Researcher: The target is an excisionase family DNA binding protein from Actinomycetes, possibly one domain of a longer chain, and the binder is a nanobody. Residues are numbered sequentially along each chain, not by an antibody scheme.
Target sequence: MTESEKRNTISVTRNTTLPPWLSPRELADHLGLPIQTVYRWNTTGDGPAMAKIGRHVRYRREDVDAWLTARVRSAAA
Starting binder sequence: QVQLQESGGGLVQAGGSLRLSCAVSGSISSNTIMGWYRQAPGKQREFVASIESDGSTYYRDSVKGRFTISRDNAKNTVYLQMNSLKPEDTAVYYCNALVPYDDDDDSVSFYWGQGTQVTVSS

Folding the sequences together gives this model.
């Protein structure tokens, strides 16, 4: 457990291992947001990078983590 | 299956206005997001505006205040009113529907129209 995880692990994310690829539902649940917000990001382009595999939308864990990290730094600026 | 047909494109002088229409046929859900995208030659397709079933609207920053997306549910038609047009708005405009599946909210279909050309001359 890193120092950042000890300090603030329960606000938005839980100390759980994300799968290598997240579904829209898994992403919404991870962030504590309605799934409609994730659908909106698919349209507006505001969310993490997505892959469309047939009709399924998936998010690579690394892309979600990078996107979250950028938002933390953006809010501090 | 959803089909989208755009109309209303054309040539207009800078500062002018156009209204694009997107006729929607087929079954859509209450979670469907209707939208407009555009693509200029040699550029990536980019988001312009979207409207959700509850009436909420979202805009690309560069068109906010100039463009208005709206819907007429009786006619099953989505509109993009474009005012104060600039040469930078020149593109093929595409109607889009993001339709979540009823039985699998992890799945969506993206439907695209064939596009309508908008040309803004200086």
């Amino acid at each position: 457990m890193t120092e950042s995880e000890k300090r603030n692990t329960i606000s938005v994310t839980r100390n759980t291992t994300l799968p290598p690829w997240l579904s829209p539902r898994e992403l919404a649940d991870h962030l504590g947001l309605p799934i409609q917000t994730v659908y909106r990001w698919n349209t507006t382009g505001d969310g993490p990078a997505m892959a469309k595999i047939g009709r399924h939308v998936r998010y690579r864990r690394e892309d979600v983590d990078a996107w979250l990290t950028a938002r933390v730094r953006s809010a501090a600026a | 299956q959803v089909q989208l047909q755009e109309s209303g494109g054309g040539l207009v002088q800078a500062g002018g206005s156009l209204r694009l229409s997107c006729a929607v046929s087929g079954s859509i859900s209450s979670n469907t997001i209707m939208g407009w995208y555009r693509q200029a030659p040699g550029k990536q397709r980019e988001f312009v505006a979207s409207i959700e079933s509850d009436g909420s609207t979202y805009y690309r920053d560069s068109v906010k205040g100039r463009f208005t997306i709206s819907r007429d549910n009786a006619k099953n038609t989505v509109y993009l009113q474009m005012n104060s047009l600039k040469p930078e708005d020149t593109a093929v405009y595409y109607c889009n529907a993001l339709v979540p599946y009823d039985d699998d909210d992890d799945s969506v279909s993206f439907y695209w129209g064939q596009g309508t050309q908008v040309t803004v001359s200086s």
How does the starting design sit?

Modeller: Bear in mind that structures and outcomes alike are computed, not measured; whether any of these designs really binds is unknown. In the model, the binder's long CDR3 lies across a target surface rich in basic residues. Its Asp104 forms a salt bridge with target Arg55, Asp105 forms one with target Arg25, and Asp106 reaches target Ser23. Phe110 packs on target Met50 and Lys52, while Leu98 rests on target Tyr39 and Asn42. From CDR2, Glu52 pairs with target Arg40 and hydrogen-bonds to target Gln36, and Tyr58 also engages Arg40. CDR1 adds Asn31 at Gln36 and Ile33 against Tyr39, Arg40 and Thr43.

Researcher: Round one. Suppose someone swapped in Asn31→Lys + Leu98→Pro + Asp104→Leu. Would that be an upgrade for binding?

Modeller: No, a large predicted downgrade, so the template stays as it is. Asn31 gives a backbone hydrogen bond to target Gln36, Leu98 packs on Tyr39 and Asn42, and Asp104 pairs with Arg55. With all three replaced, the model settles on no trustworthy pose, so there are no new contacts to read. One plausible factor is that Leu104 has no charge to offer Arg55.

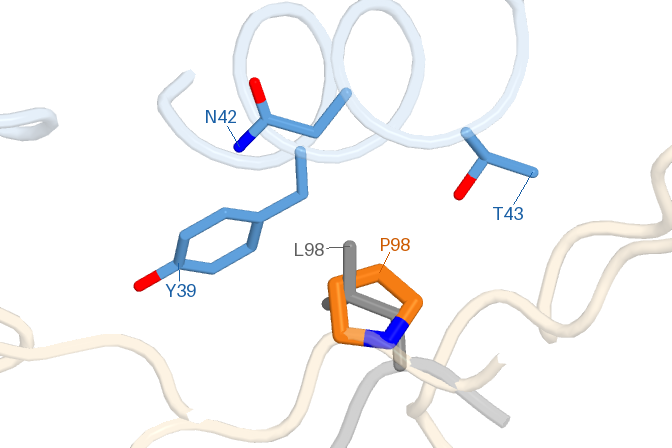
Leu98→Pro on the binder, old side chain in gray and new one in orange, with target Tyr39, Asn42 and Thr43 in blue. Here and below, any dashes link polar atoms that lie close in one sampled model; only those that persist from model to model count as bonds in the text.

Researcher: Round two keeps the starting template. Assess whether the Ser107→Ala + Ser109→Asp variant is likely to gain or lose affinity for the target.

Modeller: Likely to gain affinity, by prediction, and it becomes the template. Ser107 hydrogen-bonds to target Arg55 and His56; Ala107 gives that up and keeps only packing on Arg55. Ser109 has no steady contact, whereas Asp109 lightly grazes Arg55. Elsewhere, binder Asp104 gains a hydrogen bond to His56 and Asn31 packs on Gln36. An added negative charge near a basic surface may help, but the two replacements aren't separated.

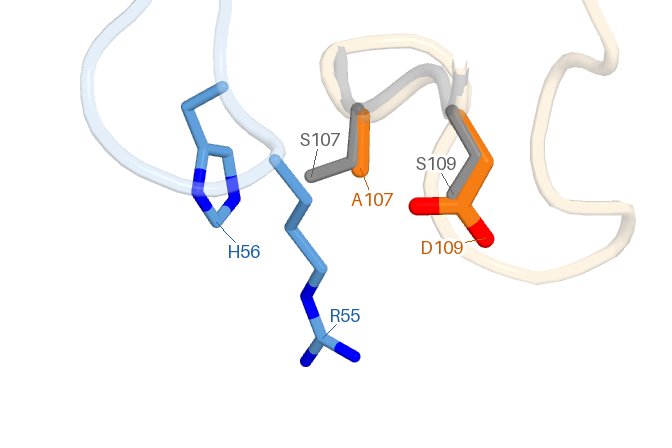
Ser107→Ala and Ser109→Asp on the binder, near target Arg55 and His56.

Researcher: Round three, on that new template: how would Leu98→Asp + Asp106→Ser + Phe110→His change the interaction with the target?

Modeller: It would weaken it greatly, according to the prediction, and the template is unchanged. Leu98 packs on target Tyr39 and Asn42, Phe110 on Lys52. Asp106 hydrogen-bonds to Ser23, packs on Ser23 and Pro24, and pairs backbone to backbone with Val57. The variant has no reliable pose. Losing the negative charge at 106 is a possible cause, though three changes are tangled together.

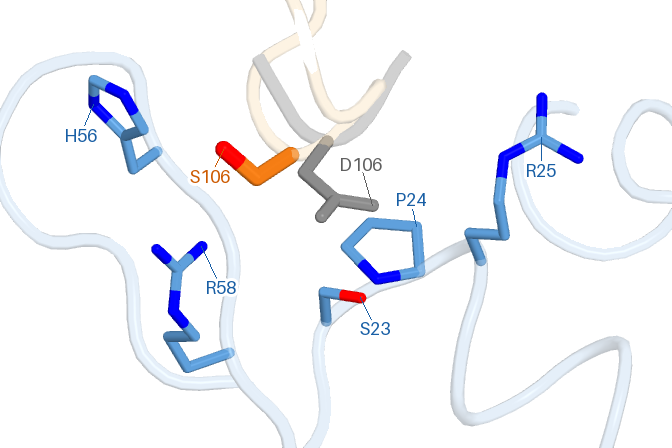
Asp106→Ser on the binder, with target Ser23, Pro24, Arg25, His56 and Arg58.

Researcher: Round four. Does Asp106→Phe + Ala107→Val give this binder better affinity for the target than the template has?

Modeller: No, much poorer affinity is predicted, and the template holds. Phe106 keeps the backbone pairing with target Val57 and packs on Ser23 and Arg58, but the hydrogen bond to Ser23 is gone. Val107 still packs on Arg55 and adds His56. Meanwhile binder Tyr101 comes away from Arg55, and Asp104 loses His56. A likely reason is that a greasy ring can't replace the polar contact Asp106 makes.

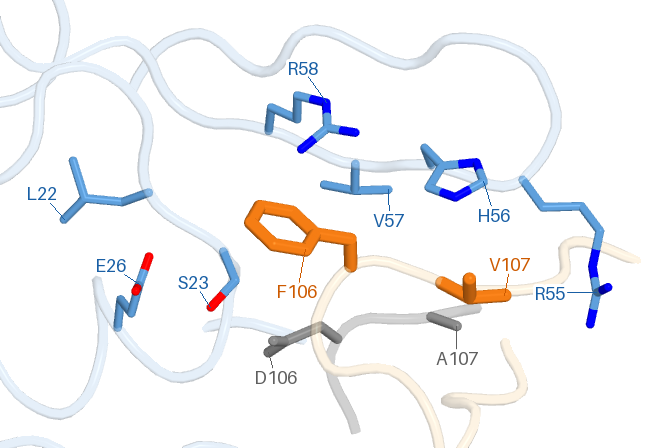
Asp106→Phe and Ala107→Val on the binder, with target Leu22, Ser23, Glu26, Arg55, His56, Val57 and Arg58.

Researcher: Round five is a single replacement. Suppose someone swapped in Leu98→Gln. Would that be an upgrade for binding?

Modeller: Yes, a predicted upgrade, and Gln98 joins the template. Leu98 only packs on target Tyr39 and Asn42. Gln98 keeps that packing, and its side chain adds hydrogen bonds to the backbone of Tyr39 and to Asn42 and Thr43. As nothing else changes, the gain belongs to this position. The inference is simple: a polar side chain suits polar neighbors that leucine can't satisfy.

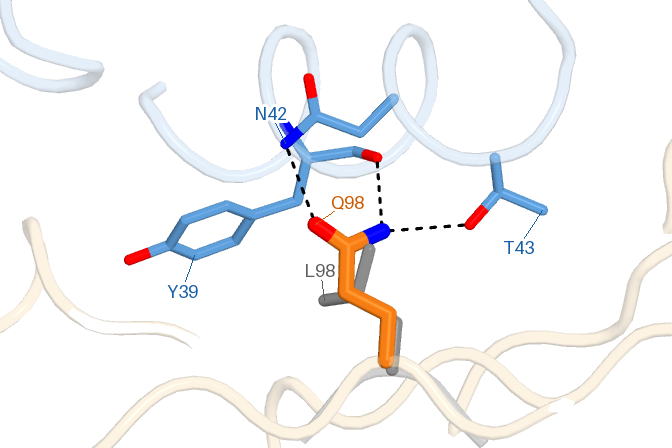
Leu98→Gln on the binder, beside target Tyr39, Asn42 and Thr43.

Researcher: Round six, with Gln98 in place. Assess whether the Asp104→Thr + Ala107→Asp + Phe110→Leu variant is likely to gain or lose affinity for the target.

Modeller: Likely to lose affinity in the prediction, so the template stays. Asp107 gains a good deal: hydrogen bonds to target His56 and the backbone of Val57, and a salt bridge with Arg58. But Thr104 drops Asp104's hydrogen bond to His56, and Leu110 keeps Lys52 while losing Met50. Binder Asp105 also shifts its salt bridge from Arg25 to Arg58 and lets go of Ile35 and Tyr39. The new contacts apparently don't repay the losses, though the contacts don't show which loss matters most.

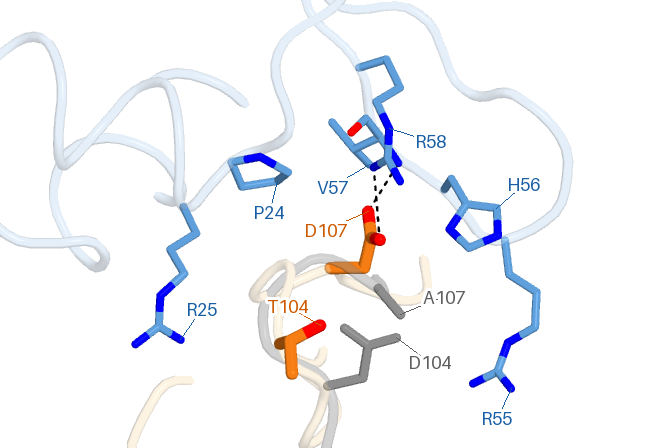
Asp104→Thr and Ala107→Asp on the binder, with target Pro24, Arg25, Arg55, His56, Val57 and Arg58.

Researcher: Round seven: how would Val108→Ala + Phe110→Trp change the interaction with the target?

Modeller: It would weaken it by a wide margin, on the prediction, and neither replacement is kept. Val108 packs on target Tyr39 and Val57 and makes backbone hydrogen bonds to Lys52 and Arg55; Ala108 retains only the one to Arg55. Trp110 holds Lys52 but trades Met50 for Asn42, and binder Gln98 loses its contacts with Asn42. Perhaps the bulkier ring crowds that corner.

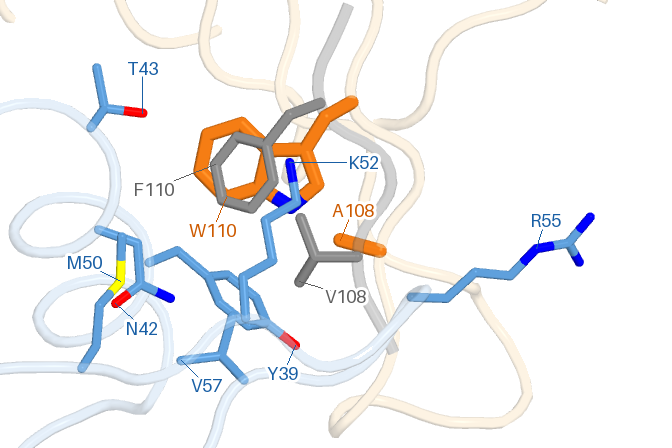
Val108→Ala and Phe110→Trp on the binder, with target Tyr39, Asn42, Thr43, Met50, Lys52, Arg55 and Val57.

Researcher: Round eight. Does Asp105→Phe + Asp106→Asn + Phe110→Glu give this binder better affinity for the target than the template has?

Modeller: No, far poorer affinity is expected, and the template carries on. Phe105 packs on target Ile35, Gln36 and Tyr39 but loses the salt bridge with Arg25. Asn106 keeps only the backbone pairing with Val57, dropping Ser23, Pro24 and Arg25. Glu110 just skims Lys52, and binder Glu52 loses its hydrogen bond to Gln36. Swapping an aromatic ring for a charged chain at 110 probably costs packing, but the three effects can't be separated.

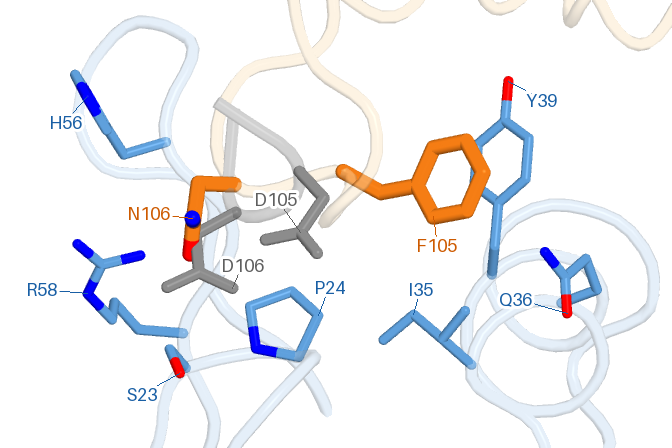
Asp105→Phe and Asp106→Asn on the binder, with target Ser23, Pro24, Ile35, Gln36, Tyr39, His56 and Arg58.

Researcher: Round nine. Suppose someone swapped in Glu52→Ser + Gln98→Asp + Tyr101→Pro. Would that be an upgrade for binding?

Modeller: No, a steep downgrade by prediction; the template is untouched. Glu52 holds target Gln36 and Arg40, Gln98 hydrogen-bonds around Tyr39, Asn42 and Thr43, and Tyr101 packs on Arg55. The model can't place the variant with any confidence. Ser52 carries no charge to pair with Arg40, which may be part of it.

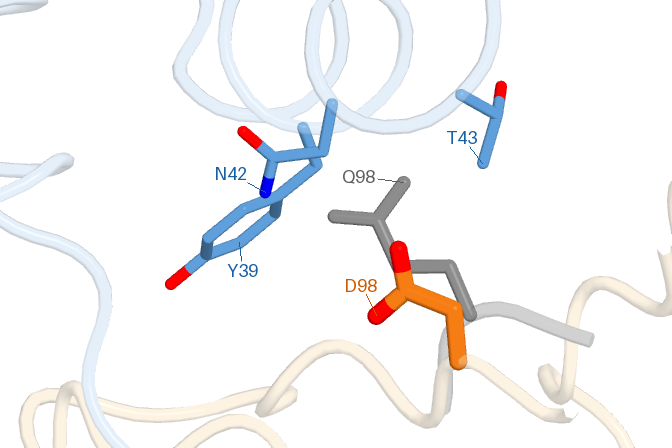
Gln98→Asp on the binder, beside target Tyr39, Asn42 and Thr43.

Researcher: Round ten. Assess whether the Met34→Ile + Asp105→Pro + Val108→Ala variant is likely to gain or lose affinity for the target.

Modeller: Likely to gain affinity, as predicted, and all three enter the template. Residue 34 has no steady target contact before or after. Pro105 gives up the salt bridge with target Arg25 and the packing on Ile35, yet packs on Arg25 and keeps its backbone hydrogen bond to Tyr39. Ala108 loses packing on Tyr39 and Val57 but keeps both backbone hydrogen bonds, to Lys52 and Arg55. Binder Asp106 now forms the salt bridge with Arg25, Asn31 adds a side-chain hydrogen bond to Gln36, and Phe110 reaches Val57. Asp106 taking over at Arg25 may explain why losing Asp105 is tolerated. Credit stays shared.

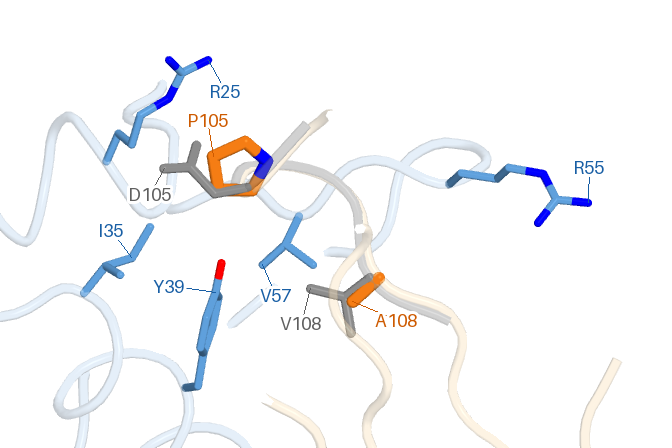
Asp105→Pro and Val108→Ala on the binder, with target Arg25, Ile35, Tyr39, Arg55 and Val57.

Researcher: Round eleven tests that new position alone: how would Pro105→Lys change the interaction with the target?

Modeller: It likely wouldn't change it; predicted affinity is about the same, so the template keeps Pro105. Lys105 preserves the backbone hydrogen bond to target Tyr39 but no longer packs on Arg25, and binder Asp106 loses its salt bridge there. Two positive charges side by side would tend to repel, which fits the lost contacts, yet the overall cost looks negligible.

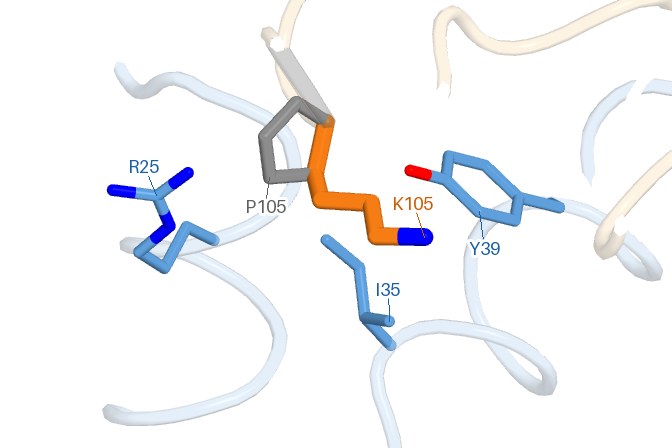
Pro105→Lys on the binder, near target Arg25, Ile35 and Tyr39.

Researcher: Round twelve. Does Gln98→Leu + Ala107→Ser + Ala108→Val give this binder better affinity for the target than the template has?

Modeller: No, poorer affinity is predicted, and the template stands. Leu98 still packs on target Tyr39 and Asn42 but has none of glutamine's hydrogen bonds. Ser107 gains hydrogen bonds to Arg55 and His56. Val108 regains packing on Tyr39 and Val57 but loses the backbone bond to Lys52. Binder Asp104 also lets go of His56, and Asp106 of Val57's backbone. The loss of polar contacts at 98 agrees with round five, though it isn't isolated here.

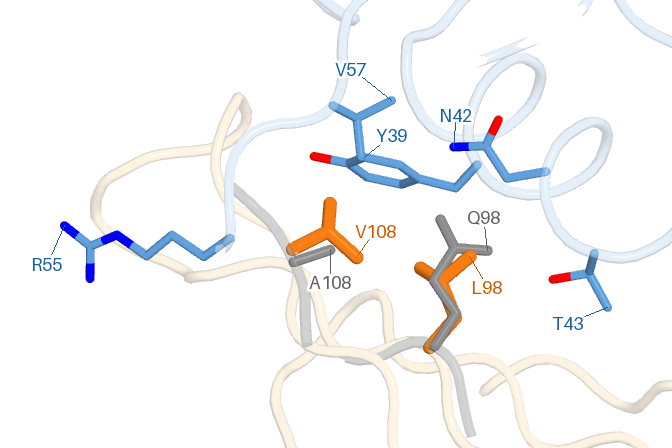
Gln98→Leu and Ala108→Val on the binder, with target Tyr39, Asn42, Thr43, Arg55 and Val57.

Researcher: Round thirteen uses close chemical relatives. Suppose someone swapped in Asn31→Gln + Ile33→Leu + Asp109→Glu. Would that be an upgrade for binding?

Modeller: No, a severe downgrade in the prediction, and the template remains. Asn31 hydrogen-bonds to target Gln36 through both backbone and side chain and packs on Gln36 and Tyr39. Ile33 packs on Tyr39, Arg40 and Thr43, while Asp109 only grazes Lys52 and Arg55. No dependable pose emerges for the variant, and the contacts don't explain why such mild replacements fare so badly together.

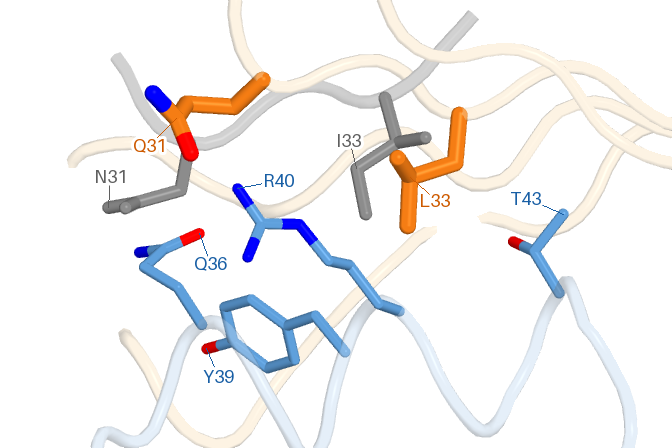
Asn31→Gln and Ile33→Leu on the binder, with target Gln36, Tyr39, Arg40 and Thr43.

Researcher: Round fourteen. Assess whether the Tyr58→Thr + Asp106→Glu variant is likely to gain or lose affinity for the target.

Modeller: Likely to lose affinity, and heavily, on the prediction; the template doesn't move. Tyr58 hydrogen-bonds to target Arg40 and packs on it. Asp106 hydrogen-bonds to Ser23 and the backbone of Arg25, and forms a salt bridge with Arg25. The variant's pose is too uncertain to interpret. Threonine lacks the ring that covers Arg40, a plausible loss, but this pair doesn't show how much each replacement costs.

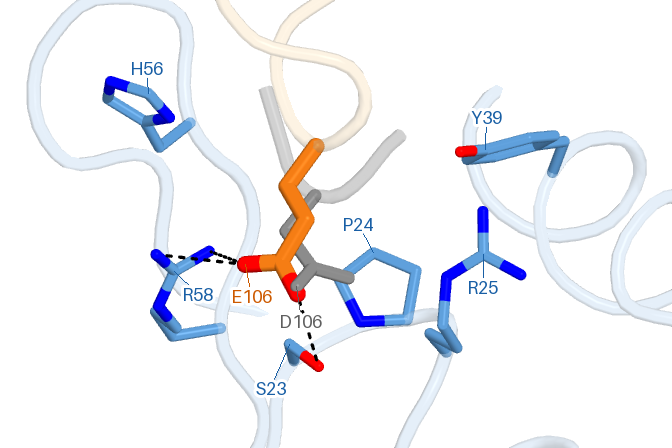
Asp106→Glu, from the pair with Tyr58→Thr, near target Ser23, Pro24, Arg25, Tyr39, His56 and Arg58.

Researcher: Round fifteen, then, takes one of them by itself: how would Asp106→Glu change the interaction with the target?

Modeller: It would weaken it greatly, by prediction, and Asp106 stays in the template. Glu106 keeps packing on target Ser23 and the backbone pairing with Val57, but loses the hydrogen bond to Ser23 and every contact with Pro24 and Arg25. It forms a salt bridge with Arg58 instead, and binder Pro105 comes off Arg25. Charge is unchanged, so the extra length of glutamate is the likely problem.

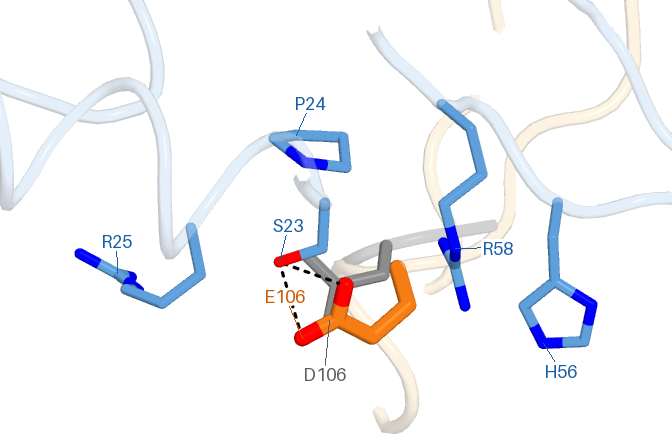
Asp106→Glu alone on the binder, with target Ser23, Pro24, Arg25, His56 and Arg58.

Researcher: Round sixteen. Does Glu52→Trp + Tyr101→Glu give this binder better affinity for the target than the template has?

Modeller: No, much poorer affinity is expected, so the template is kept. Glu52 bonds to target Gln36 and pairs with Arg40; Tyr101 packs on Arg55. Once both are replaced, the model offers no credible placement. Tryptophan, like the serine of round nine, can't supply a negative charge for Arg40, which may contribute.

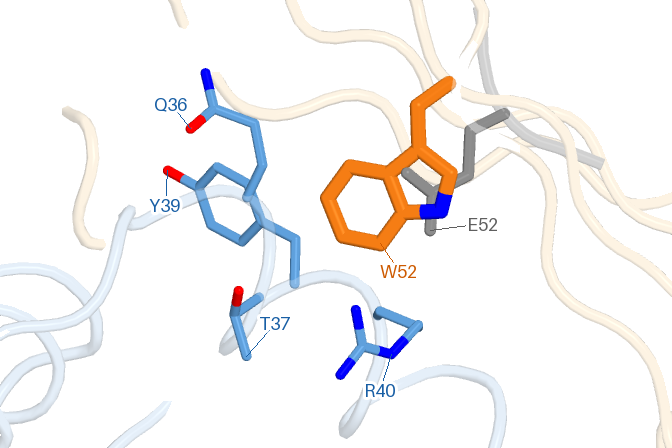
Glu52→Trp on the binder, with target Gln36, Thr37, Tyr39 and Arg40.

Researcher: Round seventeen. Suppose someone swapped in Ser50→Gly + Glu52→Trp + Pro105→Gln. Would that be an upgrade for binding?

Modeller: No, a large predicted downgrade, and the template survives again. Ser50 makes only faint contact with target Thr43 and Thr44. Glu52 is the anchor at Gln36 and Arg40, and Pro105 packs on Arg25 with a backbone hydrogen bond to Tyr39. The pose is again unreliable. Losing the charge at 52 is the likeliest culprit, but that is inference from a triple change.

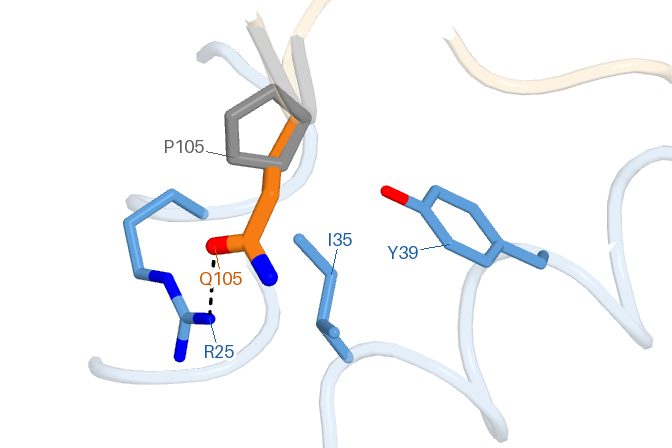
Pro105→Gln on the binder, near target Arg25, Ile35 and Tyr39.

Researcher: Round eighteen. Assess whether the Asn31→Met + Asp106→Glu variant is likely to gain or lose affinity for the target.

Modeller: Likely to lose affinity, again by a large predicted margin, and the template is unchanged. Met31 keeps the backbone hydrogen bond to target Gln36 and packing on Tyr39, but loses the side-chain hydrogen bond and the packing on Gln36. Glu106 repeats its earlier pattern, leaving Arg25 for Arg58, and binder Asp104 loses His56. The replacement at 106 is enough to account for a large drop; what Met31 adds is unclear.

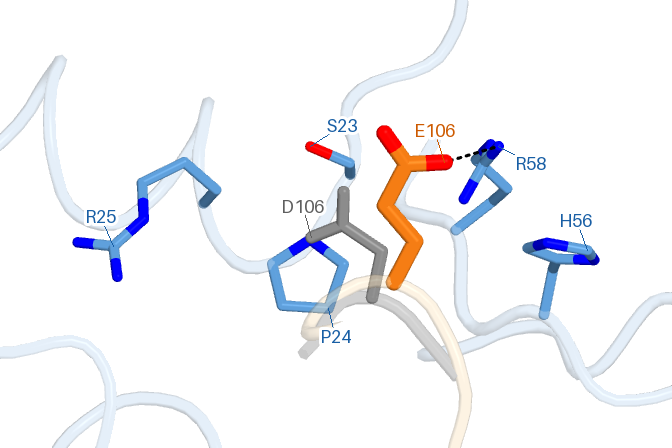
Asp106→Glu, from the pair with Asn31→Met, with target Ser23, Pro24, Arg25, His56 and Arg58.

Researcher: So which design comes out on top?

Modeller: The template set in round ten, predicted to be far better than the starting design. It carries Met34→Ile, Leu98→Gln, Asp105→Pro, Ser107→Ala, Val108→Ala and Ser109→Asp, and its modelled interface is confident.
Final binder sequence: QVQLQESGGGLVQAGGSLRLSCAVSGSISSNTIIGWYRQAPGKQREFVASIESDGSTYYRDSVKGRFTISRDNAKNTVYLQMNSLKPEDTAVYYCNAQVPYDDDPDAADFYWGQGTQVTVSS

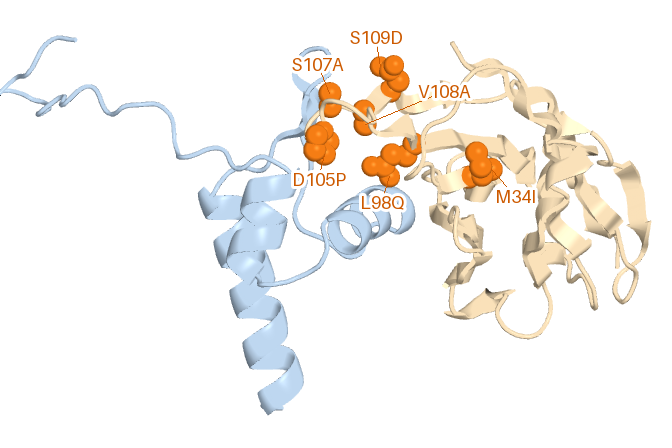
The whole final complex, target in pale blue and binder in pale orange, with the side chains that differ from the start shown as orange spheres.

Researcher: What does this target want from a binder?

Modeller: The predictions favor a short acid at 106, where aspartate reaches target Ser23 and Arg25. Glutamate alone is much worse there, and serine, phenylalanine and asparagine all appear in losing combinations. At 98 they favor glutamine, which packs on Tyr39 and hydrogen-bonds around it; leucine is poorer, while aspartate and proline appear only in failed groups.

With less certainty, because the changes came together, they favor keeping Glu52 for Arg40 and Gln36, and Phe110 for Met50, Lys52 and Val57. No substitute at either position appears in a winning design. Asn31, Ile33, Tyr58 and Tyr101 are also best left alone, as is Asp104, though none was tested singly.

Position 105 is more forgiving: proline and lysine come out about equal, and both keep the backbone hydrogen bond to Tyr39. Alanine at 107 and 108 and aspartate at 109 belong to winning combinations, but their separate worth is unresolved.

What to avoid is trading a well-placed polar or charged contact for bulk, or assuming that the same charge on a longer side chain will do the same job. A new salt bridge isn't proof of progress either: Glu106 gains one with Arg58 and is still predicted to bind far worse.